Biochemist: What are we starting from, and how does it sit on the target?

The target is a calcineurin-like phosphoesterase domain-containing protein: MEGKRVIWFLGDVHGRFDHVIRLVKLHRPEAVVFLGDLECSLPLDMILRPIFDITEIWFIHGNHDSGFPAYWHNLYGCGLAERSLHGRVVEIAGYRIAGLGGTFESQVWLPGSPDTGIQSYADYLDRLAIRPQHEDIVATKKQHALSAIYPDDYFTLAMERADILICHEAPSCHPHGYSEIDELAQAMGAKMVVHGHHHDSLDYRSEWPRLGFEAHGVAFRSIMAIDGSVIN

The binder is a 118-residue nanobody: QWQLVESGGGLVQAGGSLRLSCTASGFTSPPQLMGWYRQTAGNEREWVAFILLSGTTLYADSVKGRFTISRDNAKNTVYLQMNSLKPEDTAVYYCATNNPDSEELFSWGQGTPVTVSS

Structural biologist: Every structure and outcome here is predicted, and none is measured. Numbering runs sequentially along each chain, without an antibody scheme.

The nanobody's Leu33 in CDR1 and Phe50, Leu52, Thr56 and Leu58 in CDR2 gather around Phe155, on a target helix that also carries Tyr154 and Met159. CDR3 lies against the target's Met159 and the following loop, including Arg161. The binder's Gln32, Ser54 and Asn98 reach another helix, bearing Glu183, Gln186 and Ala187. This design is our first baseline.

Biochemist: What does Q32I do in CDR1?

Structural biologist: It is predicted to improve binding and becomes the baseline. Gln32 rests against the target's Gln186 and Ala187, and isoleucine keeps both contacts while adding Glu183. A branched hydrocarbon may fit better against alanine and the carbon stems of those polar residues.

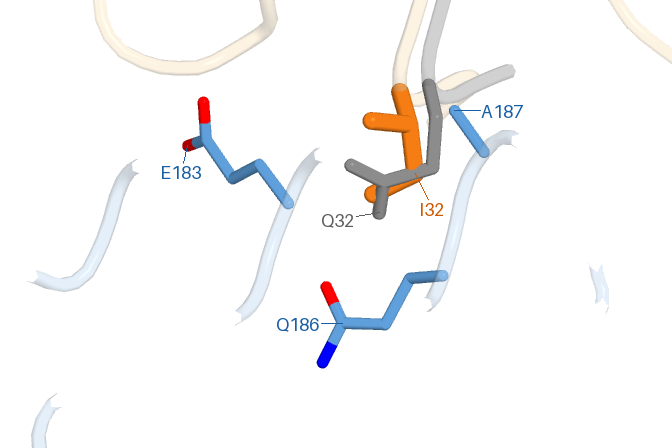
Q32I beside target Glu183, Gln186 and Ala187, with the old side chain gray, the new one orange and target residues blue. Each close-up shows one of several predicted models, with close polar atoms joined by dashes; the discussion ignores those that don't recur across predictions.

Biochemist: How about L52D/T57Q in CDR2?

Structural biologist: That variant scores far below the baseline. Leu52 lies against the target's Tyr154 and Phe155, while Thr57 only grazes Gln119 and Phe155. No reliable pose emerges, so the new contacts are unknown. Burying a charge against aromatic rings is probably costly, but the two swaps aren't separated.

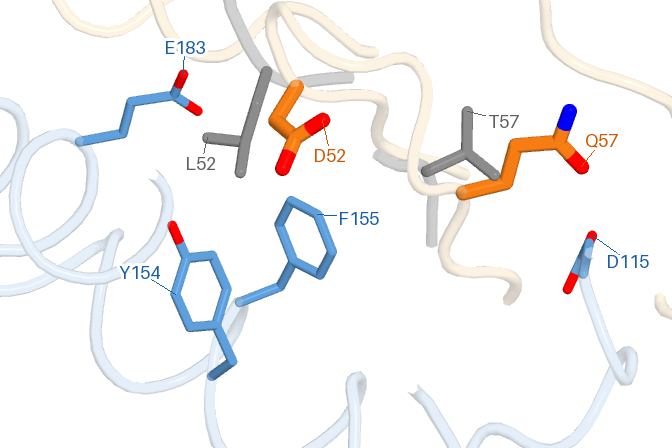
L52D/T57Q with target Asp115, Tyr154, Phe155 and Glu183.

Biochemist: And L58R, further along CDR2?

Structural biologist: It is predicted to destabilize the complex. In the baseline, Leu58 touches the target's Gln119, Pro151, Asp152 and Phe155. Arginine forms a salt bridge with Asp152 and stays against Phe155, but loses Gln119 and Pro151. Another bridge appears between binder Glu103 and target Arg96. Apparently these charge pairs don't repay the lost packing.

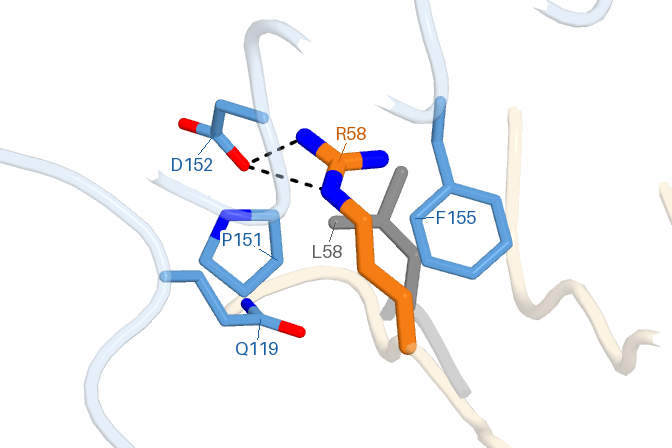
L58R among target Gln119, Pro151, Asp152 and Phe155.

Biochemist: What happens in CDR3 with N99K/F106D?

Structural biologist: The pair is predicted to impair binding. The baseline's Asn99 makes a backbone hydrogen bond to target Arg161, which lysine merely brushes. Phe106 covers target Met159, whereas aspartate finds no steady partner. The binder's Glu104 also loses its bond to Arg161, and Leu105 its contact with Glu160, although Leu33 gains contact with Met159. The loop seems to loosen, and either swap could be responsible.

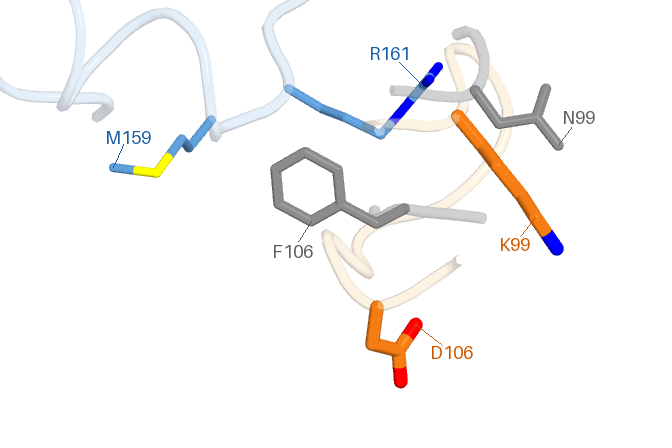
N99K/F106D with target Met159 and Arg161.

Biochemist: Back in CDR2, how does L52W/T57F fare?

Structural biologist: It scores far below the baseline, with no trustworthy placement on the target. Tryptophan may be too bulky for Leu52's place against target Tyr154 and Phe155, though a large ring at the binder's peripheral position 57 could also interfere.

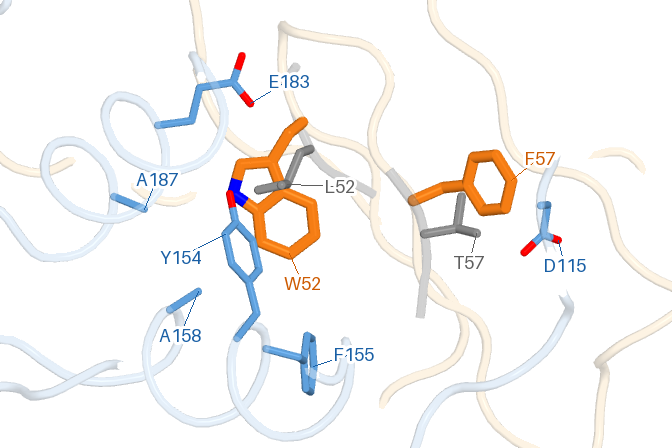
L52W/T57F with nearby target residues, including Tyr154, Phe155, Ala158 and Glu183.

Biochemist: What about L52Y alone?

Structural biologist: That is predicted to impair binding severely, and here a single swap is responsible. There is no dependable pose to inspect, but I infer that the space beside target Tyr154 and Phe155 accepts leucine's aliphatic chain more readily than a rigid ring. Position 52 could therefore account for both earlier pairs involving it, without clearing their swaps at 57.

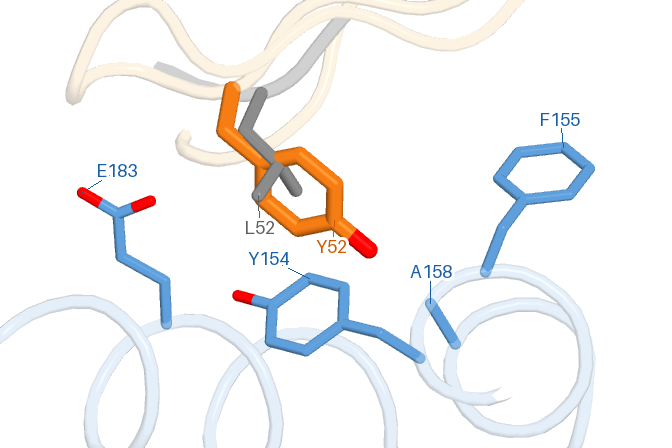
L52Y beside target Tyr154, Phe155, Ala158 and Glu183.

Biochemist: How does S54H, in the same loop, compare?

Structural biologist: It scores about level with the baseline, so serine stays. Ser54 hydrogen-bonds to target Glu183 through both backbone and side chain. Histidine loses the backbone bond but still bonds to Glu183 and leans against it, while binder Leu58 slips off target Asp152. The gains and losses may simply cancel.

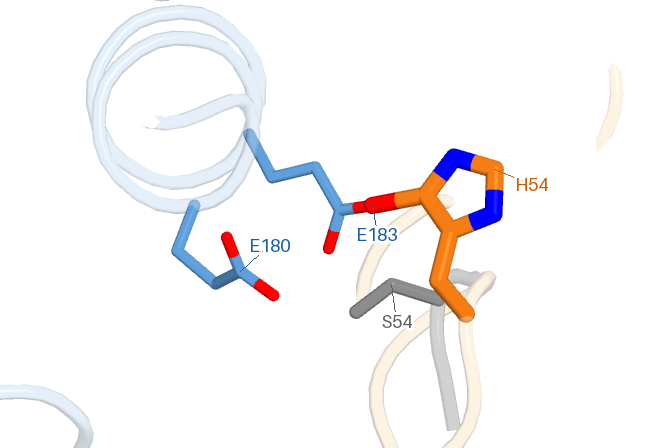
S54H near target Glu180 and Glu183.

Biochemist: What does I32E/T57Q give, across CDR1 and CDR2?

Structural biologist: It is predicted to destabilize the complex greatly, leaving no credible pose. Ile32 sits against the target's Glu183, Gln186 and Ala187, so glutamate there would plausibly be repelled by Glu183. Thr57 hardly meets the target, making it the lesser suspect, but T57Q never appears alone.

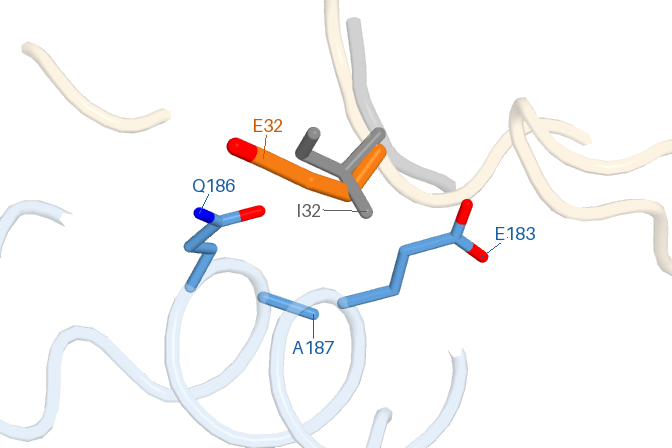
The I32E swap with target Glu183, Gln186 and Ala187.

Biochemist: And S54E/N98W, in CDR2 and CDR3?

Structural biologist: This variant scores far below the baseline, and its docking is too uncertain to read. Ser54 bonds to target Glu183, and Asn98 to the backbone of target Ala187. Glutamate could set acid against acid, while tryptophan could crowd the site of a small polar contact. Either might suffice.

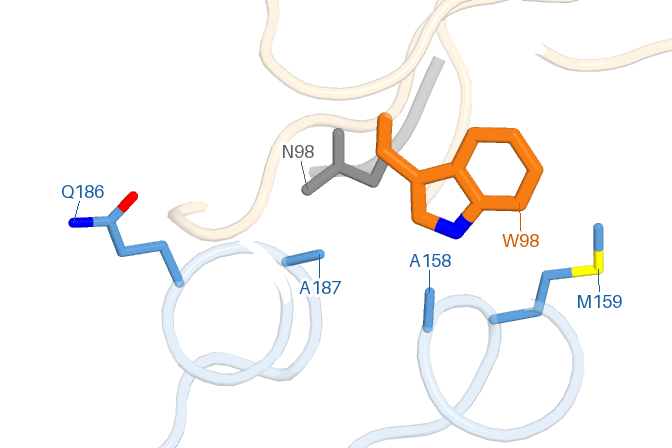
The N98W swap with target Ala158, Met159, Gln186 and Ala187.

Biochemist: What comes of S54G/T56A in CDR2?

Structural biologist: It is predicted to improve binding greatly, and both swaps join Ile32 in the baseline. Gly54 gives up serine's side-chain bond to target Glu183 but keeps the backbone one. Ala56 touches target Trp109 and Phe155, just as threonine does. The contacts alone don't explain the gain. Smaller residues, or glycine's backbone freedom, may let the loop settle more comfortably, but neither swap can take sole credit.

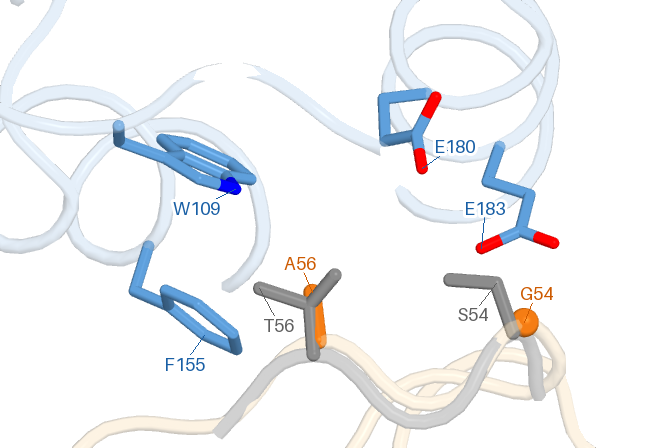
S54G/T56A with target Trp109, Phe155, Glu180 and Glu183.

Biochemist: Where does L53H/S102T land?

Structural biologist: Predicted binding is essentially unchanged, and neither swap is kept. In CDR2, position 53 only skims target Glu183, whether leucine or histidine. In CDR3, Thr102 preserves serine's backbone hydrogen bond to target Arg161. Neither side chain appears to do much at the interface.

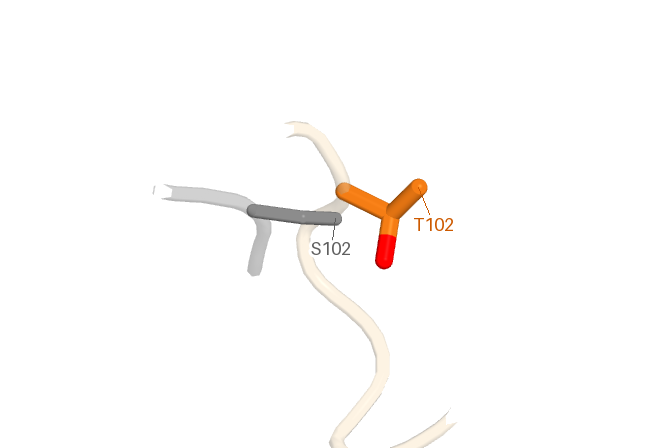
The S102T swap, with no target residue near enough to be drawn.

Biochemist: How about F50L/N98E, in CDR2 and CDR3?

Structural biologist: That scores below the baseline. Leu50 retains phenylalanine's contacts with target Phe155 and Met159. Glu98, however, loses asparagine's hydrogen bond to the Ala187 backbone and only brushes that residue and Arg161. Binder Lys64 gains packing against target Gly117. I suspect position 98, since glutamate's side chain cannot donate a hydrogen bond as asparagine's can, but the pair doesn't isolate it.

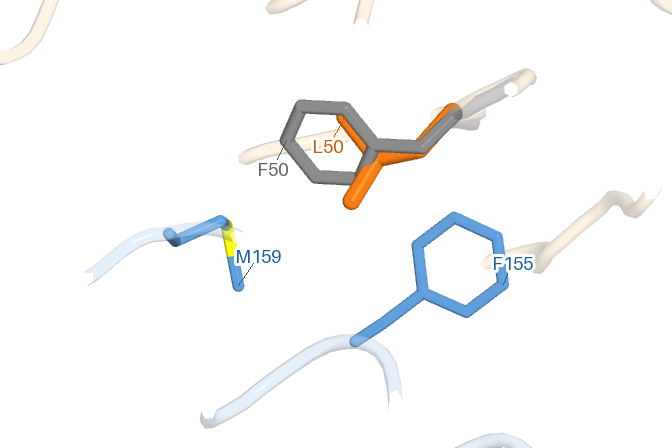
The F50L swap beside target Phe155 and Met159.

Biochemist: What does L52M/L58I do within CDR2?

Structural biologist: It is predicted to stabilize the complex, and both swaps enter the baseline. Met52 keeps leucine's contacts with target Tyr154 and Phe155 and also reaches Glu183. Ile58 holds on to Gln119, Pro151 and Phe155 while letting go of Asp152. Flexible, nonpolar methionine may fit where a ring or a charge does not, although the gain could come from either swap.

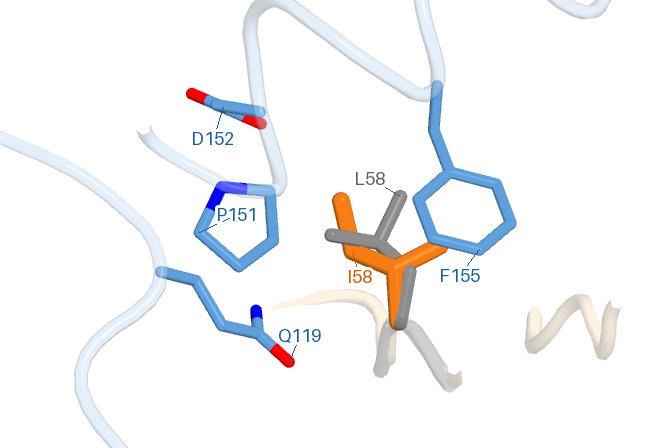
The L58I swap among target Gln119, Pro151, Asp152 and Phe155.

Biochemist: And F50V/E104N, in CDR2 and CDR3?

Structural biologist: It scores about the same as the baseline and isn't carried forward. Val50 still meets target Phe155 and Met159, though binder Leu33 loses touch with Phe155. Asn104 only grazes target Arg161, without Glu104's backbone bond. Unless the swaps offset each other, neither that bond nor the ring at 50 seems essential, which adds to my suspicion of N98E.

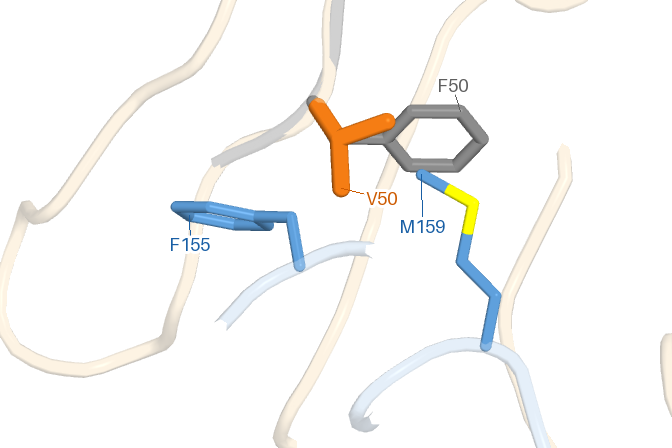
The F50V swap beside target Phe155 and Met159.

Biochemist: Which design comes out best overall?

Structural biologist: The variant carrying Q32I/L52M/S54G/T56A/L58I scores far above the start, and its interface is confidently predicted.

Its sequence is: QWQLVESGGGLVQAGGSLRLSCTASGFTSPPILMGWYRQTAGNEREWVAFIMLGGATIYADSVKGRFTISRDNAKNTVYLQMNSLKPEDTAVYYCATNNPDSEELFSWGQGTPVTVSS

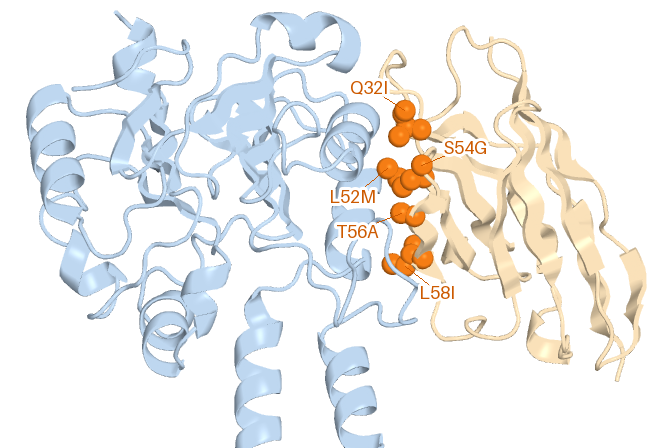
The whole final complex, with the target pale blue, the binder pale orange and side chains that differ from the start as orange spheres.

Biochemist: So what does this target want from a binder?

Structural biologist: The predictions favor nonpolar side chains around the target's Tyr154, Phe155 and Met159, supplied by binder Leu33, Phe50, Met52, Ile58, Leu105 and Phe106. Position 52 seems to need an aliphatic or flexible nonpolar chain, while 50 looks more tolerant of size. They also favor isoleucine at 32 and the small pair Gly54 and Ala56.

Around that core, the best model keeps hydrogen bonds from binder Gly54 to Glu183, Asn98 to Ala187, Tyr59 to Gln119 and the CDR3 backbone to Arg161. Framework Lys64 forms a salt bridge with target Asp123, though no variant tests positions 59 or 64.

The predictions argue against an aromatic ring at binder position 52 and arginine at 58, even with its salt bridge. Less certainly, because the evidence comes from paired swaps, they disfavor bulk at 98 and acidic side chains at 32, 52, 54, 98 and 106, where a negative charge would face the target's Glu183, its backbone or its nonpolar patch.